Designing a minibinder against a DsbA family protein

The target is a DsbA family protein from Streptomycetaceae.

Target sequence: MIEGSLPRLEFWCELQCPDCRTALDDVRELRARYGDALPIELRHFPLEKHKHAYAAAEAAEEAFAQGLGWPFVEALLARVEDLSARGTEVLLEVAREVGVDPEEVDTALVDGRHMLTVDADQAEGRAIGVKGTPTYVIAGQRFDGGQSQDGLLERLVAAVEAAGAAGATRTA

Starting binder: MSSSERREFRRNKKKQLERLLETMARIEGEVAQATDPQQRRRREAKLEKVIKKIRQVRRQLRQS

Backbone model:
């Protein structure tokens, strides 16, 4: 019998990236297909060229600490153009919309409490070969989603199913 | 703390300091752009907090 969930799918993401907004369609489909059996983790890879991406990653970590991380990430990516144009005030607006305490988000941005987490993600992403966003990683296998490749969702599903089969034989 | 652990700690704190200095510069600009006394006071309070955090990180580097 399988006693654990599937291995974690890592969604390497940049929150000022329009391609990551588009990638949420695949993330939603994977959630619909697998539910809680497939843990999906946001991993930060802010690009230096996007002025507000780092602060957006910090705000997302605060939203996760408050238990509303994915609602925050989805709402923020839906407003990626607003973030690009108006900067960190949009982070507070999005927090308010989804029920994240915006005063605590503002405090977290000022005191830098999540900077080391974001920096550690970024360093690990570079070490495993992440070059851009979105990028997916599961069971040690990396999938580049930022190049509009046909069949990406089908390849992700195949990787999830293969990982599940390997886990079943290990625990049986 | 081993020498390897001390080097990693210092590297992480230097990176944190660099980011906080960038944050301080952004908030200094917000103070300069304040349009009324209450807005200025709120932005100055944020500036004081980030300066305090910078001082803390600098102390940690001096002690490592």
């Amino acid at each position: 019998m399988i006693e654990g969930s599937l291995p974690r799918l890592e969604f390497w993401c940049e929150l000022q990236c329009p391609d990551c907004r588009t990638a949420l369609d695949d993330v939603r489909e994977l959630r619909a297909r697998y539910g809680d059996a497939l843990p999906i983790e946001l991993r930060h890879f802010p690009l230096e060229k996007h002025k507000h991406a780092y602060a957006a990653a910090e705000a997302a970590e605060e939203a996760f600490a408050q238990g509303l991380g994915w609602p925050f990430v989805e709402a923020l990516l839906a407003r990626v153009e607003d973030l690009s144009a108006r900067g960190t005030e949009v982070l507070l607006e999005v927090a308010r919309e989804v029920g994240v305490d915006p005063e605590e988000v503002d405090t977290a941005l000022v005191d830098g409490r999540h900077m080391l987490t974001v920096d550690a993600d970024q360093a690990e992403g570079r070490a495993i070969g992440v070059k851009g966003t979105p990028t997916y990683v599961i069971a040690g296998q990396r999938f580049d989603g930022g190049q509009s490749q046909d069949g990406l969702l089908e390849r992700l599903v195949a990787a999830v199913e293969a990982a599940g089969a390997a886990g079943a034989t290990r625990t049986a | 703390m081993s020498s390897s652990e001390r080097r990693e700690f210092r590297r992480n704190k230097k990176k944190q300091l660099e980011r906080l200095l960038e944050t301080m510069a952004r908030i200094e600009g917000e103070v300069a752009q304040a349009t009324d006394p209450q807005q200025r006071r709120r932005r100055e309070a944020k500036l004081e907090k980030v300066i305090k955090k910078i001082r803390q990180v600098r102390r940690q580097l001096r002690q490592s």

Every structure and outcome here comes from computer prediction, with nothing measured in a lab.

What does K15E/K49W do to the starting binder, the first baseline?

Prediction: The variant ranks lower and is set aside. Binder Lys15, on helix 1, forms a salt bridge with target Asp119, while Lys49, on helix 2, only grazes target Val110. The variant cannot be placed reliably on the target. Glutamate may repel the aspartate, but the bulky tryptophan could also be responsible.

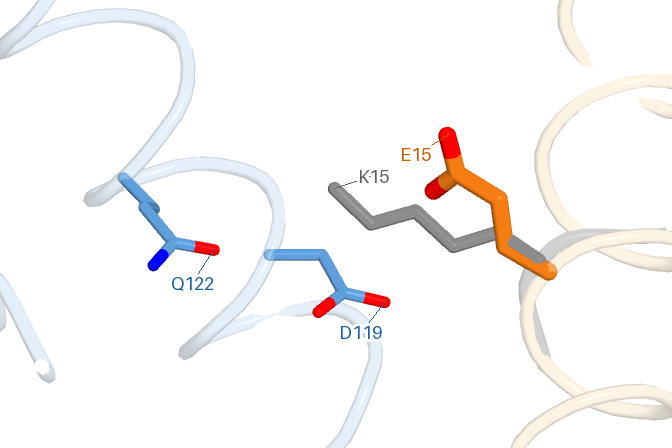
K15E overlaid on the earlier pose, with the old side chain gray, the new one orange, and target Asp119 and Gln122 blue. Dashes in these pictures mark polar contacts in a single prediction; some don't hold up in repeat predictions, and the text doesn't count them.

How does Q16M/R19K fare?

Prediction: Computed binding goes down. In the baseline, binder Gln16 and Arg19 both rest against target Met115, and the arginine also meets target Tyr54. Lysine keeps the charge but lacks arginine's flat end group. With no dependable pose, neither substitution can be singled out.

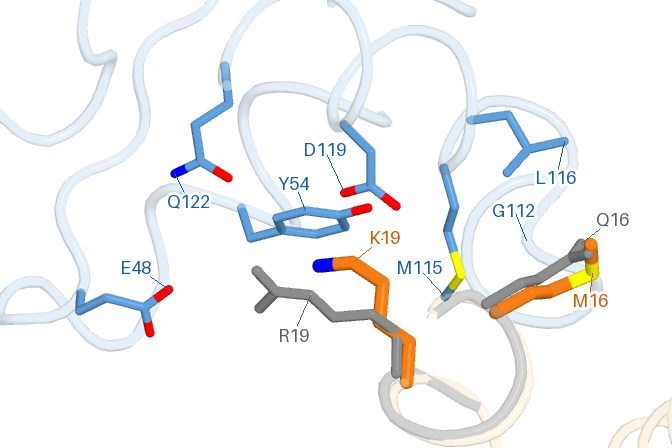
Q16M/R19K overlaid on the earlier pose, near target Tyr54 and Met115.

What follows from N12D/R19Q?

Prediction: The pair is expected to reduce affinity. Binder Asn12 lies against target Leu116, an unpromising neighbor for a charged aspartate. Both substitutions also make the binder more negative beside an acidic surface, which may be why no clear pose emerges.

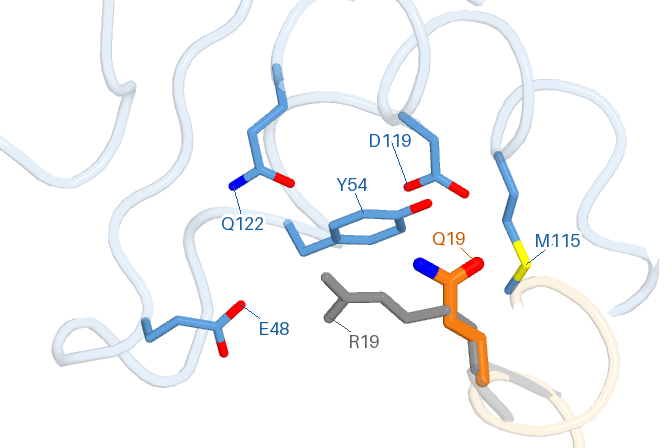
R19Q overlaid on the earlier pose, near target Tyr54 and Met115.

What if the pair is R19Q/V50L?

Prediction: This is predicted to be tolerated, ranking about level, and the baseline stays. The binder adopts a different pose, in which Gln19 has no steady partner and Leu50 presses on target Val110, which valine only brushed. The rearrangement may offset the loss of the arginine's contacts.

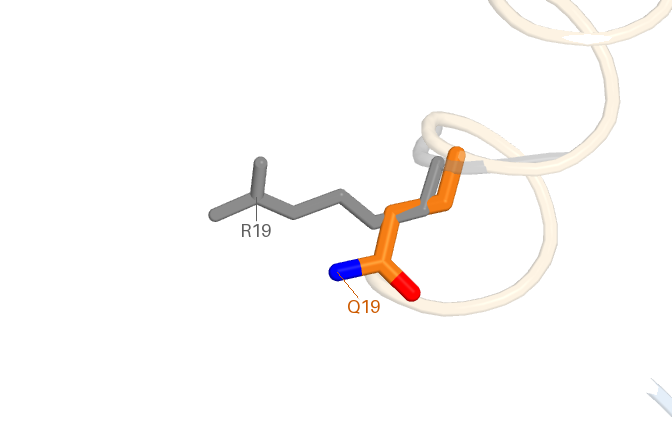
R19Q with the old binder overlaid on the new pose, and no target residue near enough to draw.

How does V50W do alone?

Prediction: It gives a poorer predicted binder. Binder Val50 just reaches target Val110, and with tryptophan the complex becomes uncertain. Since leucine is accommodated in the previous variant, the much larger ring may be too much for this spot.

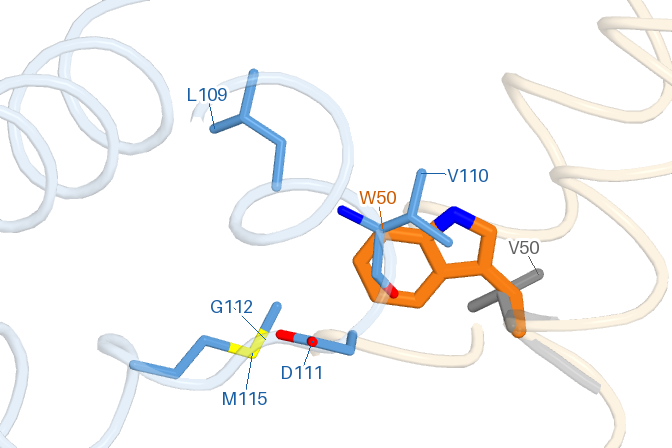
V50W overlaid on the earlier pose, near target Val110 and Asp111.

What is the effect of K15R/L20K?

Prediction: It is predicted to be damaging. Binder Lys15 pairs with target Asp119, and binder Leu20 touches target Met115, but the variant finds no convincing placement. Arginine preserves the charge at 15, so a plausible cost is the charged lysine in a hydrophobic contact.

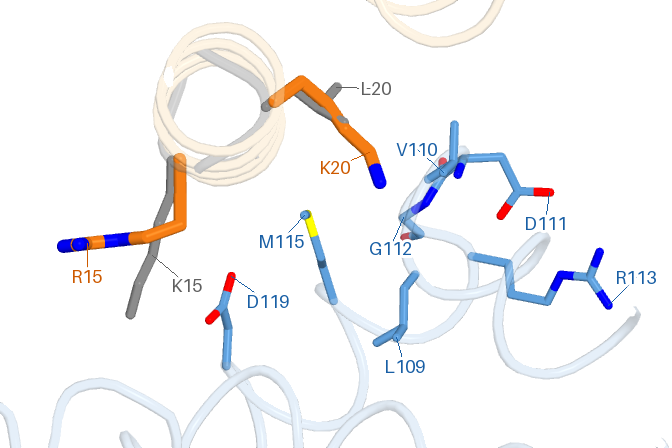
K15R/L20K overlaid on the earlier pose, near target Val110, Met115 and Asp119.

Where does N12M/T23I rank?

Prediction: It ranks far higher and becomes the baseline. Binder Met12 keeps asparagine's contact with target Leu116. Binder Ile23 packs against target Leu109 and Val110, where threonine merely skimmed the leucine. The pose shifts, bringing binder Lys15 onto target Tyr54 and binder Arg19 onto target Ala55 and Glu58, while binder Leu20 leaves target Met115. Fuller hydrophobic packing is a likely reason, though the two substitutions share the credit.

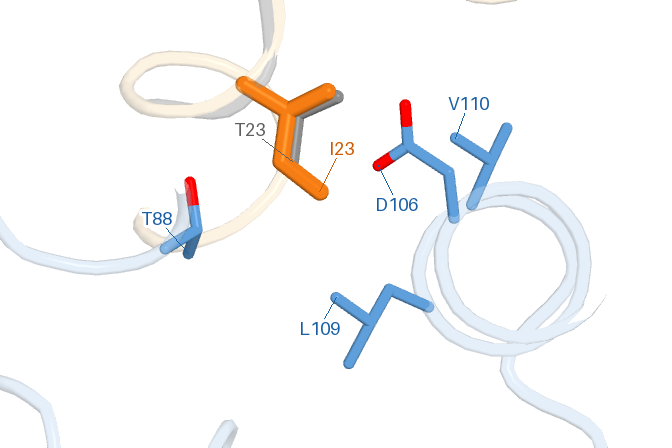
T23I with the old binder overlaid on the new pose, near target Leu109 and Val110.

What does K46H/K53F do to this baseline?

Prediction: Computed binding drops sharply. Binder Lys46 forms salt bridges with target Glu103 and Asp106, and binder Lys53 lies along target Val110 and Asp111. Rings replace both positive side chains and no reliable pose remains, suggesting that this acidic stretch favors an opposite charge.

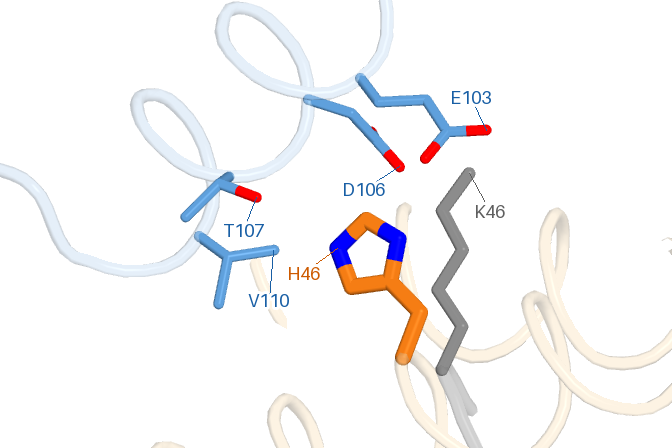
K46H with target Glu103, Asp106 and Val110.

How does Q16W/I27T compare?

Prediction: It is predicted to be advantageous and is carried forward. Binder Trp16 keeps glutamine's contact with target Met115, spreads over target Asp111 and Gly112, and hydrogen bonds to the backbone of target Val110. Binder position 27 loses a faint contact with target Asp106. Elsewhere, binder Glu22 trades a hydrogen bond with target His52 for one with Thr88. Tryptophan's broad ring and NH donor plausibly help, although it is not tested alone.

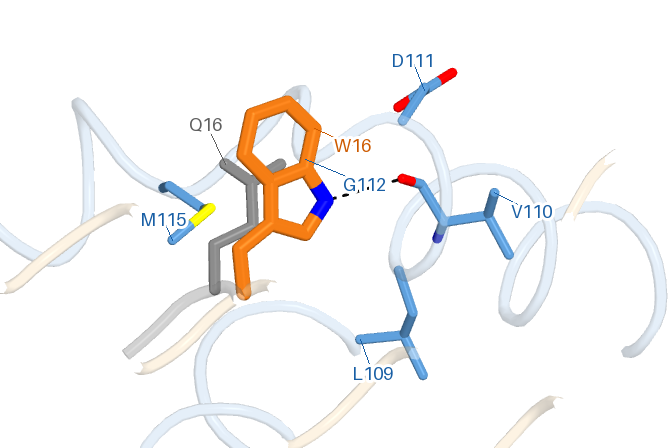
Q16W with target Val110, Asp111, Gly112 and Met115.

What happens with K15S/K53M?

Prediction: The variant ranks lower. Binder Lys15 leans on target Tyr54, whereas the short serine makes no lasting contact. Binder Met53 hardly reaches target Val110, which lysine packed against. Both lost packing and lost positive charge may contribute.

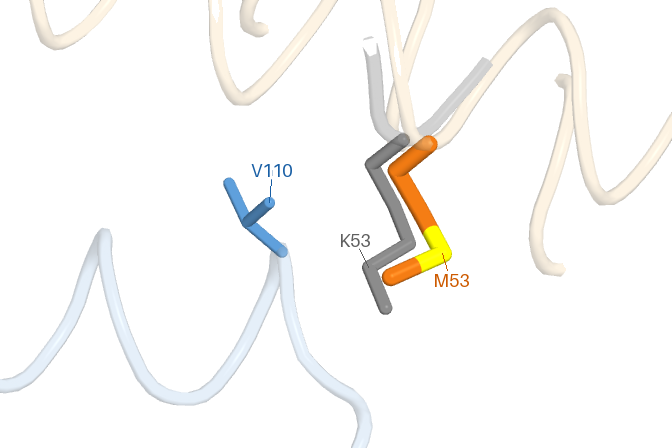
K53M with target Val110.

And R11H/R26H?

Prediction: This is a much poorer predicted binder. Replacing binder Arg11 removes a like charge near target Arg126, which should be harmless. Binder Arg26, however, hydrogen bonds to target Thr88 and forms a salt bridge with Asp106, while histidine retains only the packing against target Glu89. Binder Glu22 also lets go of target Thr88, so a broken polar network is the likely cost.

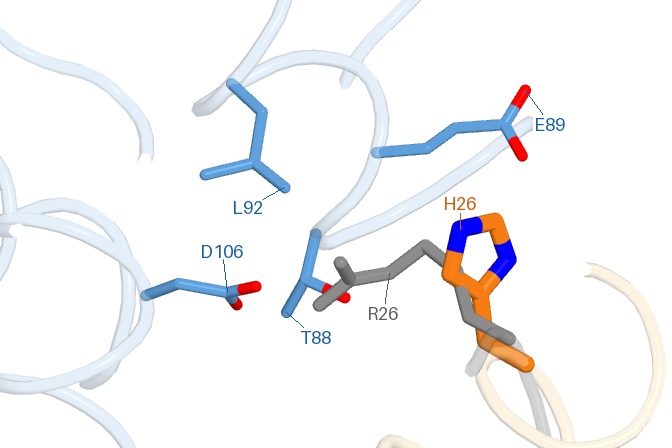
R26H with target Thr88, Glu89 and Asp106.

What comes of K15R/L20V?

Prediction: It is expected to reduce affinity greatly. Binder Arg15 loses lysine's contact with target Tyr54 and only brushes target Glu48 and Lys51. At binder position 20, the shorter valine gives up leucine's packing against target Val110. This variant alone cannot say which substitution matters more.

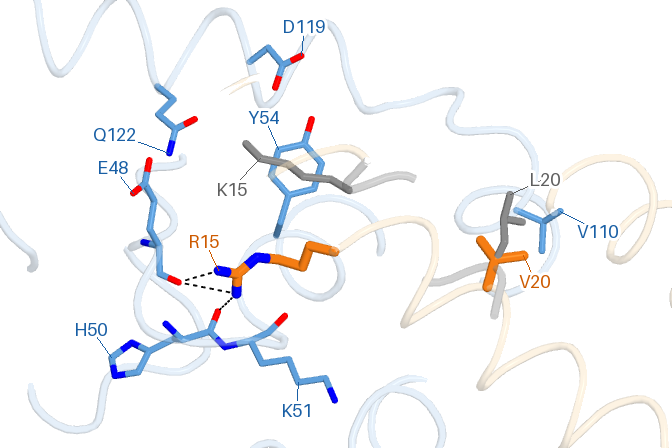
K15R/L20V with target Glu48, Lys51, Tyr54 and Val110.

How does the binder respond to E18D/E22K?

Prediction: It ranks far lower. Binder Glu18 is only lightly in touch with target Lys51, but binder Glu22 hydrogen bonds to both the backbone and side chain of target Thr88. Lysine's charged tip cannot accept hydrogen bonds, which may explain why the variant has no well-defined pose.

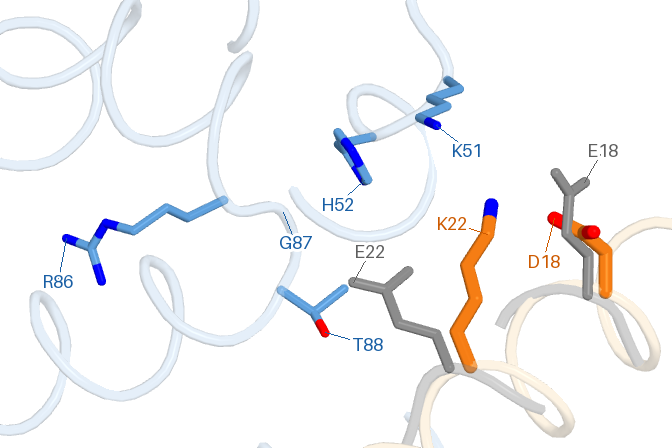
E18D/E22K with target Lys51, His52 and Thr88.

What does K15R do by itself?

Prediction: It is expected to enhance affinity and joins the baseline. Binder Arg15 keeps lysine's contact with target Tyr54 and adds salt bridges to target Glu48 and Asp119, probably because its broad charged group can span both. This points to L20V as the liability in K15R/L20V, which was made from the same baseline.

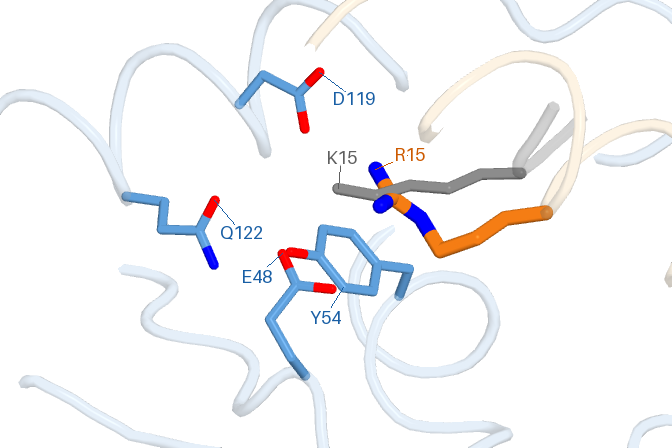
K15R with target Glu48, Tyr54 and Asp119.

What about K46F?

Prediction: It is predicted to be strongly damaging. Binder Phe46 lies against target Asp106 and Val110 but forfeits lysine's salt bridges to Glu103 and Asp106. Binder Arg42 and Arg43 pick up those acids, apparently without making up the loss, and helix 1 sheds polar contacts, including the bridge from Arg15 to target Glu48.

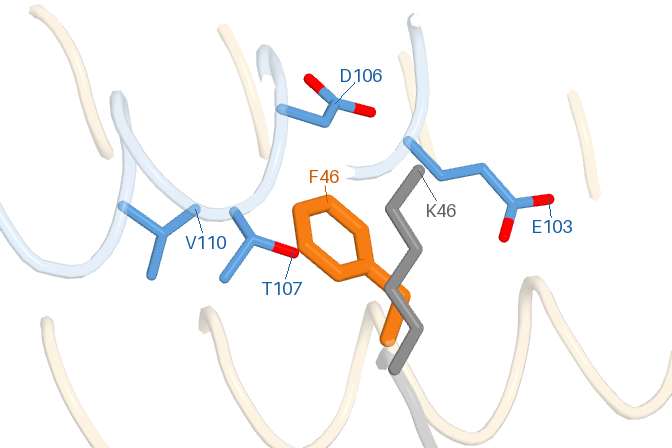
K46F with target Glu103, Asp106 and Val110.

Where does R26N leave the design?

Prediction: Computed binding falls steeply. Binder Asn26 still hydrogen bonds to target Thr88 but loses arginine's contacts with target Glu89 and Asp106. As in the histidine variant, binder Glu22 loses its bonds to the threonine. Arginine's length and charge seem to hold this region together.

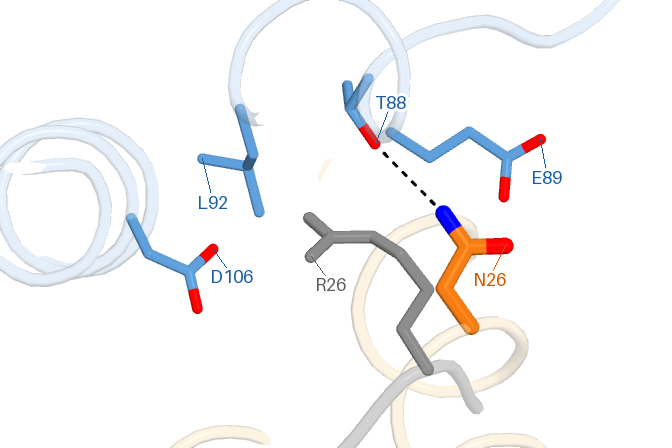
R26N with target Thr88, Glu89 and Asp106.

How does M12F/K46N perform?

Prediction: It ranks far below the baseline. Binder Met12 now rests on target Met115, and binder Lys46 bridges target Glu103 and Asp106. The variant has no trustworthy pose. Losing the lysine fits the other results at 46, although the rigid phenylalanine may add a cost.

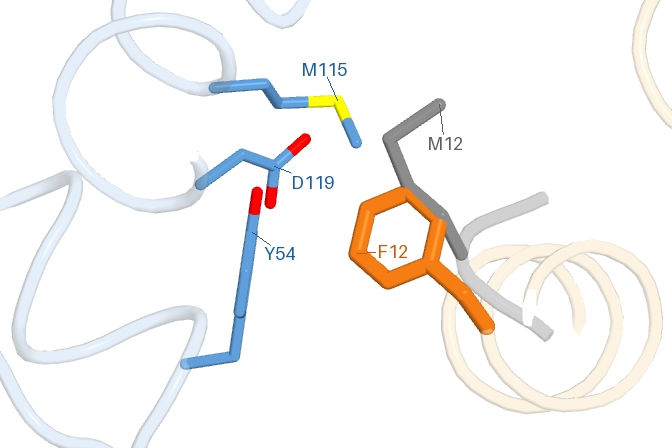
M12F with target Tyr54, Met115 and Asp119.

What results from L20M/E22W?

Prediction: The variant is a far poorer predicted binder. Binder Met20 scarcely meets target Val110, where leucine packed. Binder Trp22 lies against target Lys51 and His52 in place of glutamate's hydrogen bonds to Thr88. The new packing appears not to repay these losses.

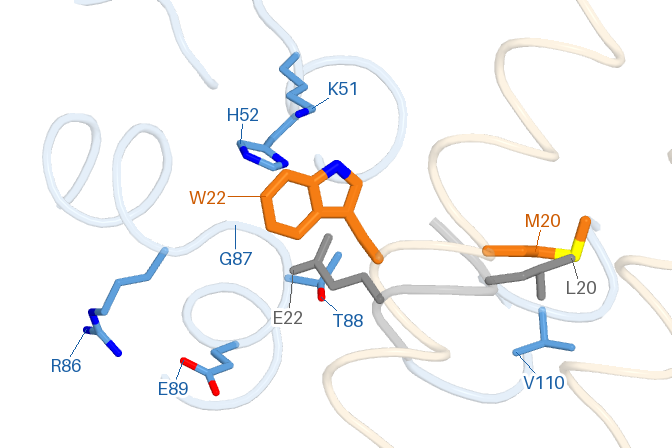
L20M/E22W with target Lys51, His52, Thr88 and Val110.

What does E22T/K53Q change?

Prediction: Computed binding goes down by a wide margin. Binder Thr22 only grazes target Thr88, losing glutamate's hydrogen bonds, while binder Gln53 swaps lysine's packing on target Val110 for a bond to its backbone. Binder Arg15 also loses its salt bridge to target Glu48 and its contact with Tyr54. Threonine may be too short, but either substitution could contribute.

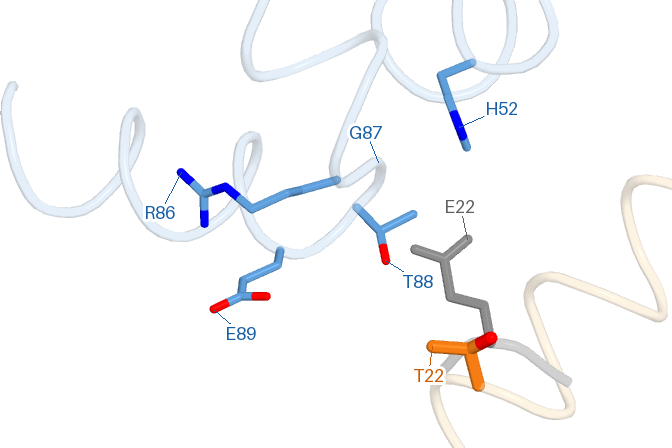
E22T with target His52, Gly87 and Thr88.

The best design carries N12M/K15R/Q16W/T23I/I27T. It ranks far above the start and has a confidently predicted interface.

Final binder: MSSSERREFRRMKKRWLERLLEIMARTEGEVAQATDPQQRRRREAKLEKVIKKIRQVRRQLRQS

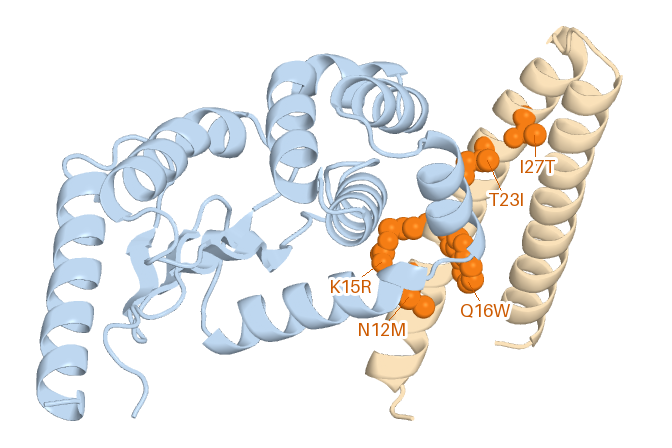
The final complex, with the target pale blue, the binder pale orange, and side chains that differ from the start as orange spheres.

Against this target, the predictions favor hydrophobic cover for target Leu109, Val110 and Met115. Binder Met12, Trp16, Leu20 and Ile23 supply much of it, with the tryptophan also bonding to the target backbone, and binder Val50 and Lys53 help from helix 2. The substitutions at 12, 16, 23 and 27 arrive in pairs, so their individual worth is uncertain.

Around that patch, the predictions favor long, charged side chains: arginine at binder position 15 for target Glu48 and Asp119, glutamate at 22 for target Thr88, arginine at 26 for target Thr88 and Asp106, and lysine at 46 for target Glu103 and Asp106. Binder Glu18 and Arg19 add modelled salt bridges to target Lys51 and Glu58. Single substitutions argue against a short neutral residue at binder position 26, an aromatic at 46 and, in the starting design, tryptophan at 50. Paired ones suggest also leaving binder Leu20, Glu22 and Lys53 in place, even when a replacement offers new contacts.